The target is a putative RNase H-like nuclease of the HicB family, and the sequence used here may be just one domain of it. The binding site spans a stretch of beta strand, nearby loops and one face of a helix.

Target sequence: MREYLVIFERAADGGWGAYAPDLPGLGVVGDTREEADTLIREGIALHIAGLHEDGLPIPEPVTTAERIAIAA

Starting nanobody (VHH): QVQLQESGGGLVQAGGSLRLSCTTSGFNSNRPFLSWFRQAPGEEREFVGAIIESIGFTDYADSVKGRFTISRDNAKNTFYLQMNSLKTEDTAVYYCAASQIFTRPDLGLYNYKYWGQGTQVTVSS

All structures and binding outcomes here are computed, and none has been measured. In the starting design, the nanobody's CDR1 loop lies against target Asp13 and the Gly27 to Val29 strand, while CDR3 follows that strand and reaches the helix. Each candidate edits the binder of the running best, and its edits are carried forward only if it ranks higher.

## Candidate 1: F33T

Binder Phe33, in CDR1, rests on target Gly27, Val28 and Val29. The predicted binding outlook for F33T is negative. No reliable pose emerges, probably because threonine is too small to cover the strand as the ring does.

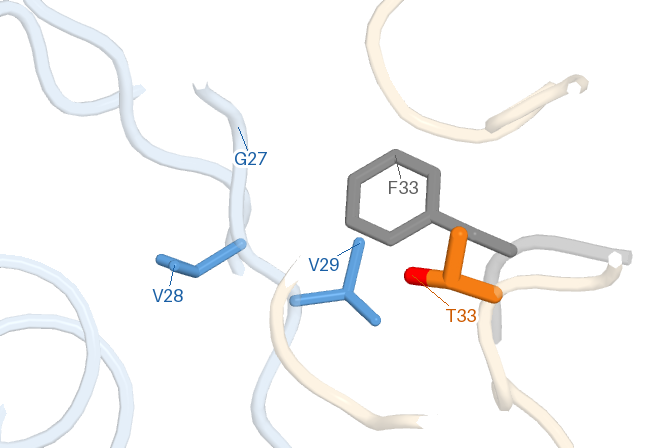
F33T beside target Gly27, Val28 and Val29, with the old side chain gray, the new one orange and target residues blue. Dashes in these pictures mark polar contacts in a single prediction; the discussion ignores those that don't recur across predictions.

## Candidate 2: I55M

Ile55, in CDR2, only grazes target Tyr19. Per the model, binding after I55M moves neither up nor down. Methionine finds no lasting contact, suggesting little is at stake here in this design, and isoleucine stays.

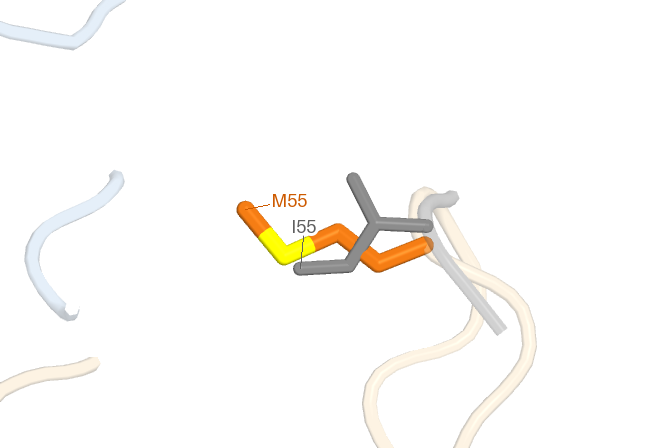
I55M, with the old binder laid onto the new pose and no target residue near enough to draw.

## Candidate 3: F33L

F33L puts leucine in place of the ring covering target Gly27 to Val29. The binder is predicted to underperform the running best. It cannot be placed with confidence, and since threonine also falls short, the strand seems to need a broad, flat partner more than hydrophobicity alone.

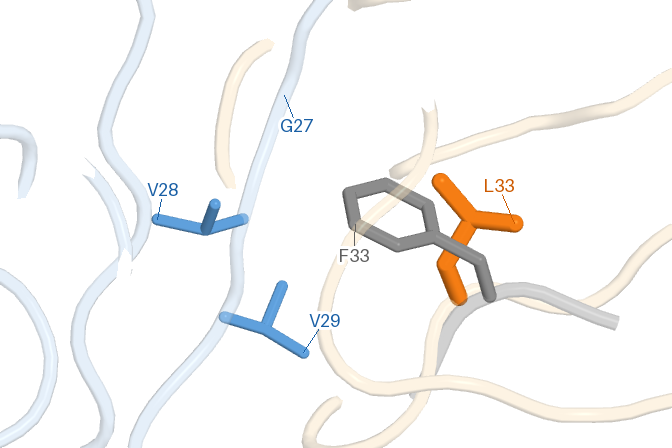
F33L beside target Gly27, Val28 and Val29.

## Candidate 4: N30H+Q100V+N111K

Binder Asn30 touches target Asp13 and Val29, and binder Asn111 brushes target Leu46. Gln100, in CDR3, hydrogen-bonds to target Val29 and Glu35 and leans on Leu39. The computed outlook for the three edits is negative. The pose becomes uncertain. Losing glutamine's side-chain hydrogen bonds is a plausible cause, but no edit is isolated.

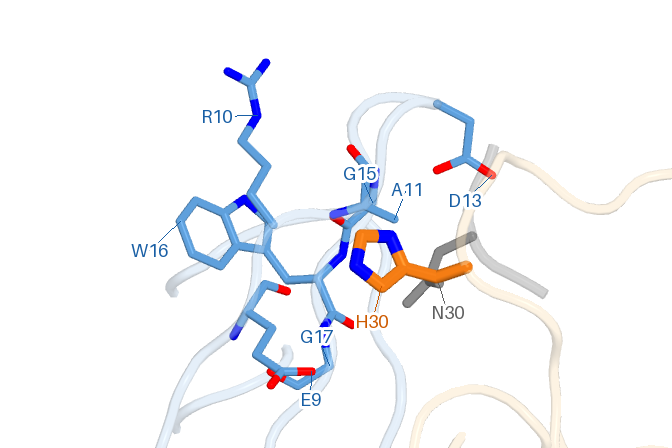
N30H, laid onto the earlier pose, near target Ala11, Asp13 and Gly15.

## Candidate 5: S29N

Ser29, in CDR1, lightly touches target Asp13 and Gly15. Modelled binding moves upward with S29N, which joins the running best. Asparagine keeps those faint contacts and just reaches target Asp31, too little to explain the gain clearly.

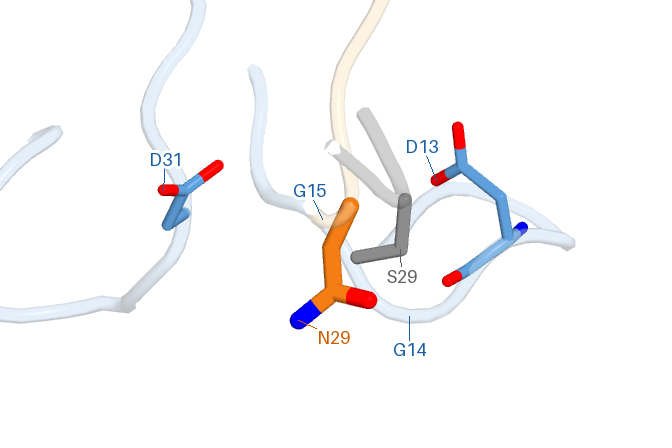
S29N near target Asp13, Gly15 and Asp31.

## Candidate 6: P105T+D106S+Y110R

These CDR3 edits face the helix. Pro105 sits against target His47 and Leu51, Asp106 presses on the similarly charged target Asp54, and Tyr110 skims target Leu46. The binder is predicted to outperform the running best, and all three edits are kept.

Thr105 meets target Gly50 and Leu51, Ser106 hydrogen-bonds to target Asp54, and Arg110 forms a salt bridge with target Glu53. Binder Thr103 also gains contact with target Leu46. Trading charge repulsion for a hydrogen bond probably helps, though this candidate cannot divide the credit.

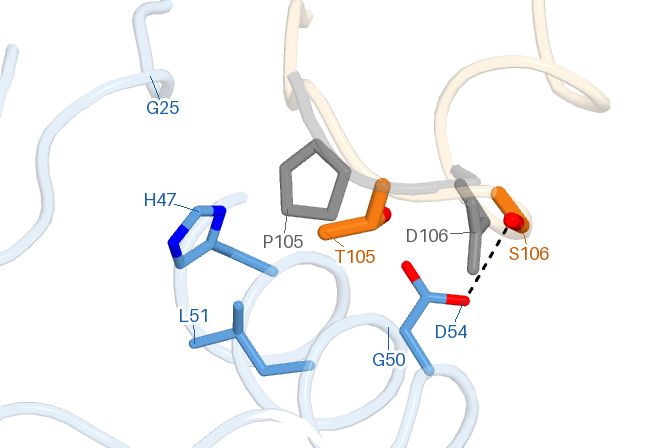
P105T and D106S near target His47, Gly50, Leu51 and Asp54.

## Candidate 7: P32Y

Pro32, in CDR1, makes glancing contact with target Val29. The predicted outlook for P32Y is positive, so it carries forward. Tyrosine has no stable contact itself, but its neighbors rearrange. Binder Asn30 gains a hydrogen bond to target Asp13, while binder Arg31 forms a salt bridge there and rests on target Asp31. Binder Asn28 and Asn30 give up hydrogen bonds to that Asp31, and Asn30 leaves target Gly30. Removing proline may let the loop settle differently.

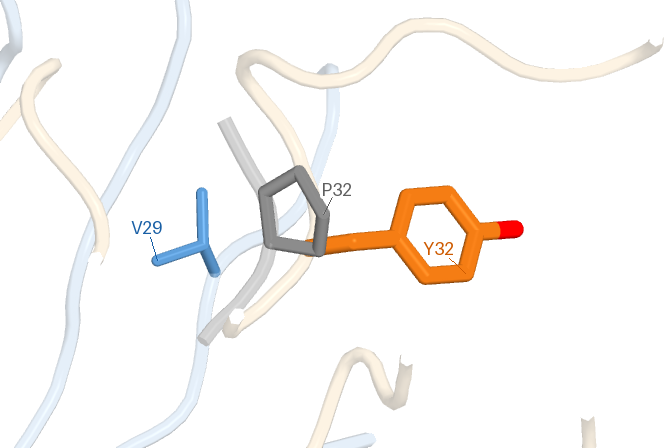
P32Y near target Val29.

## Candidate 8: N111P

Asn111, in CDR3, now lies against target Leu46. Per the model, binding rises after N111P, making this the running best. Proline touches the same leucine, so the contacts do not explain the gain. Its ring may stiffen the loop or better suit a nonpolar neighbor.

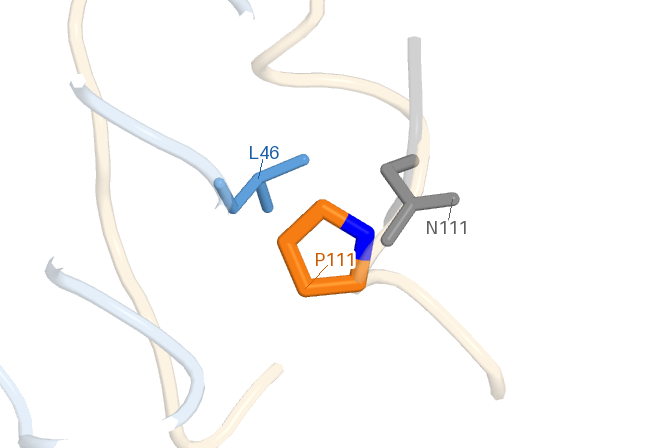
N111P beside target Leu46.

## Candidate 9: T105P

T105P restores the starting proline where threonine contacts target Gly50 and Leu51. The binder is predicted to fall far below the running best. Proline makes no steady contact, and binder Thr103 loses target Leu46, although binder Ile101 picks up target Glu42. Proline's constrained backbone probably keeps this version of CDR3 from fitting the helix.

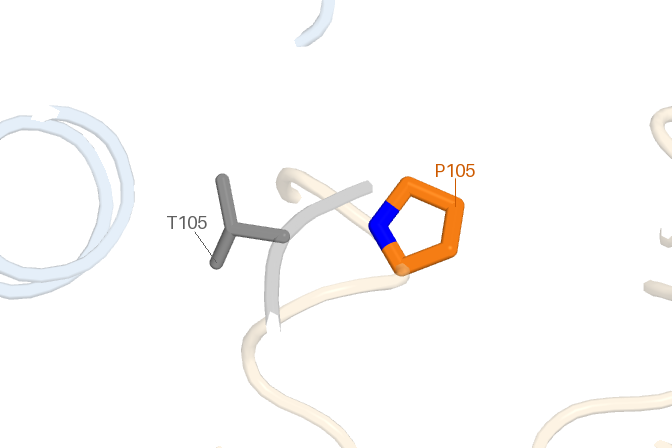
T105P, with the old binder laid onto the new pose and no target residue near enough to draw.

## Candidate 10: F102Q+T103I+L107M

In CDR3, Phe102 pairs its backbone with target Gly27. Thr103 touches target Leu46 and hydrogen-bonds to His47, while binder Leu107 covers target Leu46, Ala49 and Gly50. The computed outlook is strongly negative.

Gln102 keeps the backbone bond, and Ile103 trades its hydrogen bond for packing against target Leu26, Leu46 and His47. Met107 shifts from target Leu46 toward Glu53, and binder Pro111 also loses that leucine. Poorer coverage of the helix may contribute, as may the missing aromatic ring.

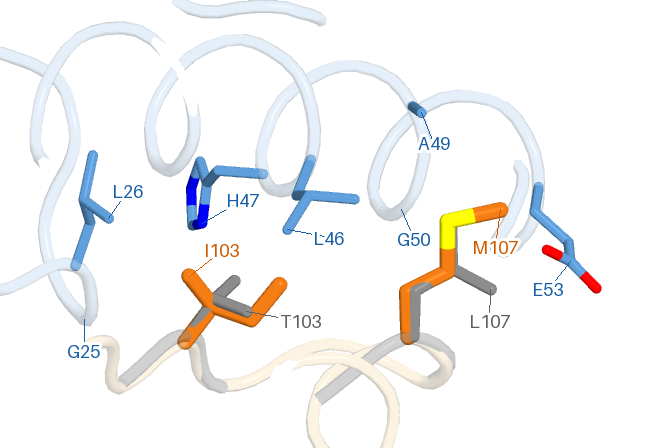
T103I and L107M near target Leu26, Leu46, His47 and Glu53.

## Candidate 11: R110T

In the running best, binder Arg110 leans on target Leu46. Modelled binding after R110T holds about level, so arginine stays. Threonine touches the same leucine, suggesting that a positive charge is dispensable here.

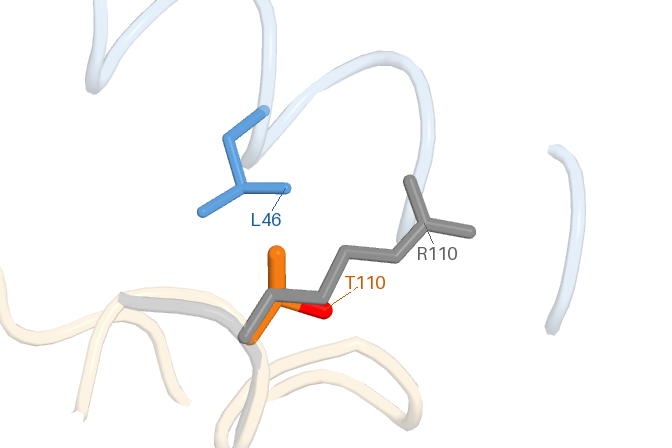
R110T beside target Leu46.

## Candidate 12: T103Q+T105V+L107V

Binder Thr103, Thr105 and Leu107 together cover target Leu46, His47 and Ala49 to Leu51. With all three replaced, the binder is predicted to underperform by a wide margin. There is no dependable pose to inspect, though reshaping so much of the helix-facing surface plausibly spoils the fit.

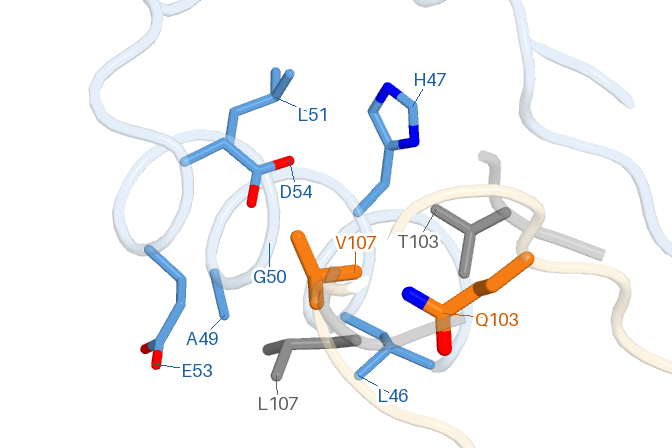
L107V and T103Q, laid onto the earlier pose, near target Leu46, His47, Ala49 and Gly50.

## Candidate 13: I52S

Ile52, in CDR2, sits against target Val29. The predicted outlook for I52S is positive, and the edit is kept. Serine hardly reaches that valine, but binder Ser54 now hydrogen-bonds to target Asp13, and binder Arg31 bonds to that aspartate's backbone and contacts target Gly15. The smaller side chain may give its neighbors room to approach the target loop.

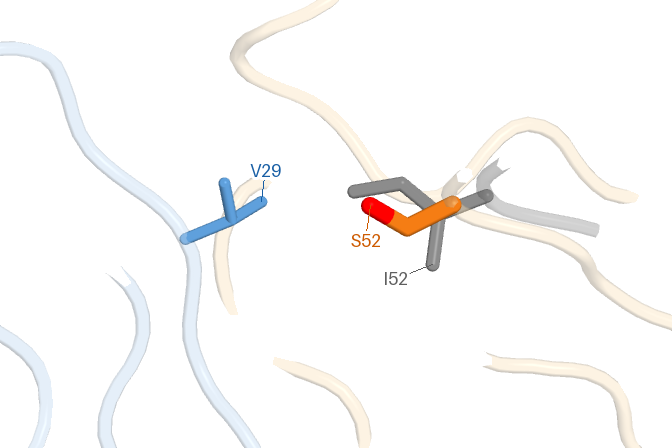
I52S near target Val29.

## Candidate 14: T103F

Binder Thr103 contacts target Leu46 and hydrogen-bonds to His47. Per the model, T103F leaves binding about where it is, and threonine remains. The ring lies against target Leu26, Leu46 and His47, but the hydrogen bond disappears. So do binder Arg104's backbone bond to target Gly25, Thr105's contact with target His47 and Leu107's with target Leu46. The gains and losses appear to cancel.

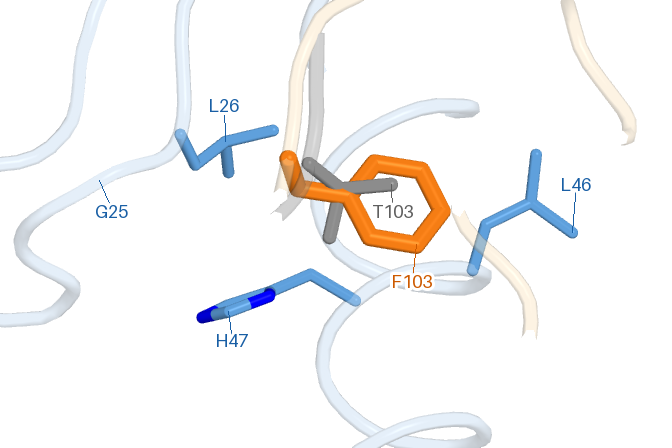
T103F near target Gly25, Leu26, Leu46 and His47.

## Candidate 15: L107F

Binder Leu107 covers target Leu46, Ala49 and Gly50. With L107F, the binder is predicted to perform like the running best, which keeps leucine. Phenylalanine holds those contacts and adds target Glu53, so this shallow patch seems to accept either large hydrophobic side chain.

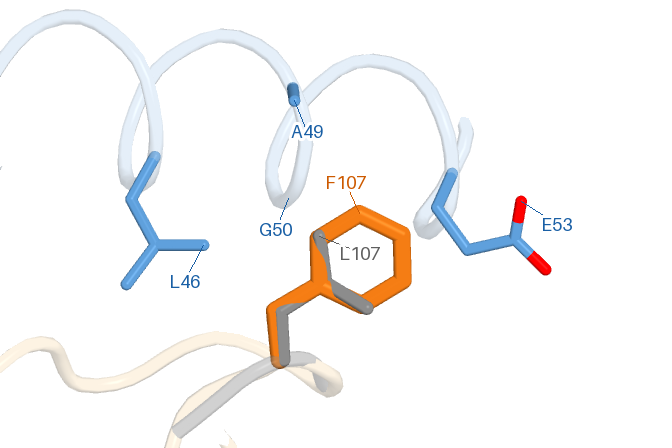
L107F near target Leu46, Ala49, Gly50 and Glu53.

## Candidate 16: N30D+I55V+I101G

Binder Asn30 grazes target Asp13 and Val29, and binder Ile55 now rests on that valine. Ile101, in CDR3, nestles among target Val28, Leu39 and Gly43. The computed outlook is strongly negative, with no trustworthy pose. Glycine removes a side chain bridging strand and helix, and the new aspartate could repel target Asp13, but neither effect is tested alone.

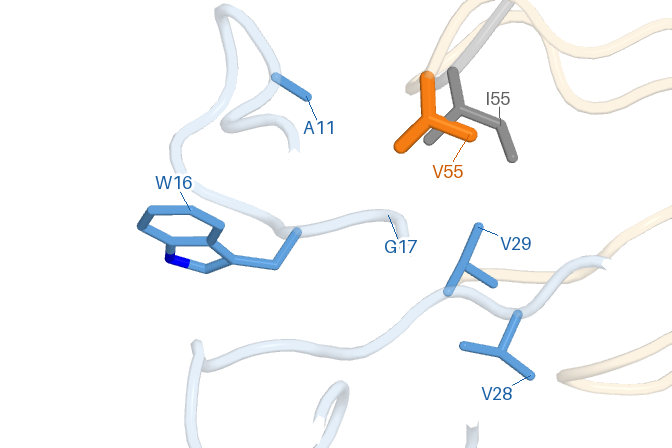
I55V near target Ala11, Trp16, Gly17, Val28 and Val29.

## Candidate 17: F102K

Binder Phe102 lies on target Gly25 and shares a backbone hydrogen bond with Gly27. Modelled binding moves downward after F102K. Lysine keeps the bond but loses the packing, while binder Arg104 gains contact with target Gly25 and binder Arg110 with target Leu46. A flat ring probably suits this glycine-rich surface better than a flexible, charged chain.

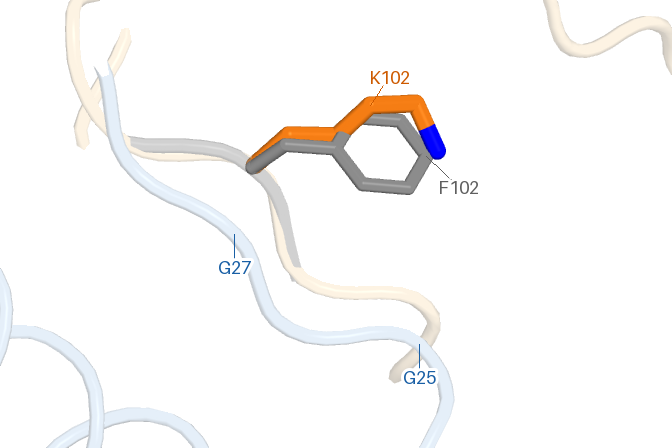
F102K beside target Gly25 and Gly27.

## Candidate 18: T103Y+S106N+L107Q

Binder Thr103 and Ser106 hydrogen-bond to target His47 and Asp54, respectively, and binder Leu107 covers target Leu46, Ala49 and Gly50. The edited binder is predicted to underperform the running best.

Tyr103 meets target Leu26, Leu46 and His47 without the hydrogen bond, and Asn106 keeps only the backbone one of its two bonds to target Asp54. Binder Gln107 and Pro111 both lose target Leu46, and binder Thr105 loses target His47. New contacts from binder Ile101 to target Glu42 and from binder Arg110 to target Glu53 apparently do not compensate.

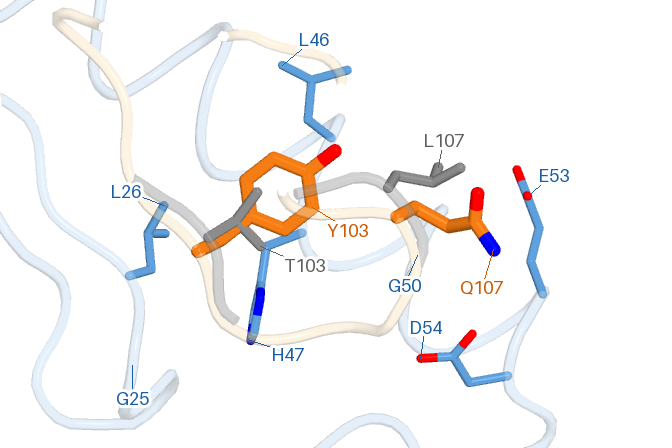
T103Y and L107Q near target Leu26, Leu46, His47, Gly50 and Glu53.

## The best design and what the target wants

Candidate 13 is the overall best, carrying S29N+P32Y+I52S+P105T+D106S+Y110R+N111P. Its predicted binding ranks far above that of the start, and its interface is modelled with confidence.

Final sequence: QVQLQESGGGLVQAGGSLRLSCTTSGFNNNRYFLSWFRQAPGEEREFVGAISESIGFTDYADSVKGRFTISRDNAKNTFYLQMNSLKTEDTAVYYCAASQIFTRTSLGLRPYKYWGQGTQVTVSS

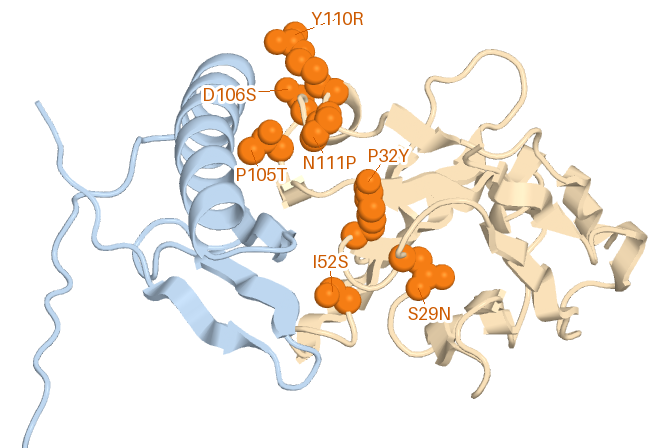
The final complex, with the target pale blue, the binder pale orange and side chains that differ from the start as orange spheres.

The predictions favor a binder that holds strand and helix together. Binder Gln100, Phe102 and Arg104 pair backbones with target Val29, Gly27 and Gly25, while the binder's hydrophobic Ile101 bridges to the helix. Phenylalanine is preferred at binder positions 33 and 102.

Along the helix, the favored binder has threonine at 105, a small neutral hydrogen-bonding residue at 106, leucine or phenylalanine at 107 and proline at 111, although the choice at 106 is never tested alone. Positions 103 and 110 allow some variation. Near target Asp13, binder Arg31 and Ser54 supply polar contacts, in a setting that favors Asn29, Tyr32 and a small Ser52.

The predictions argue against shrinking binder Phe33, putting lysine at 102 or returning proline to 105. Less certainly, since the evidence comes from combined edits, they discourage trimming binder Gln100 or Ile101, uncovering target Leu46, and placing acidic side chains beside target Asp13 or Asp54.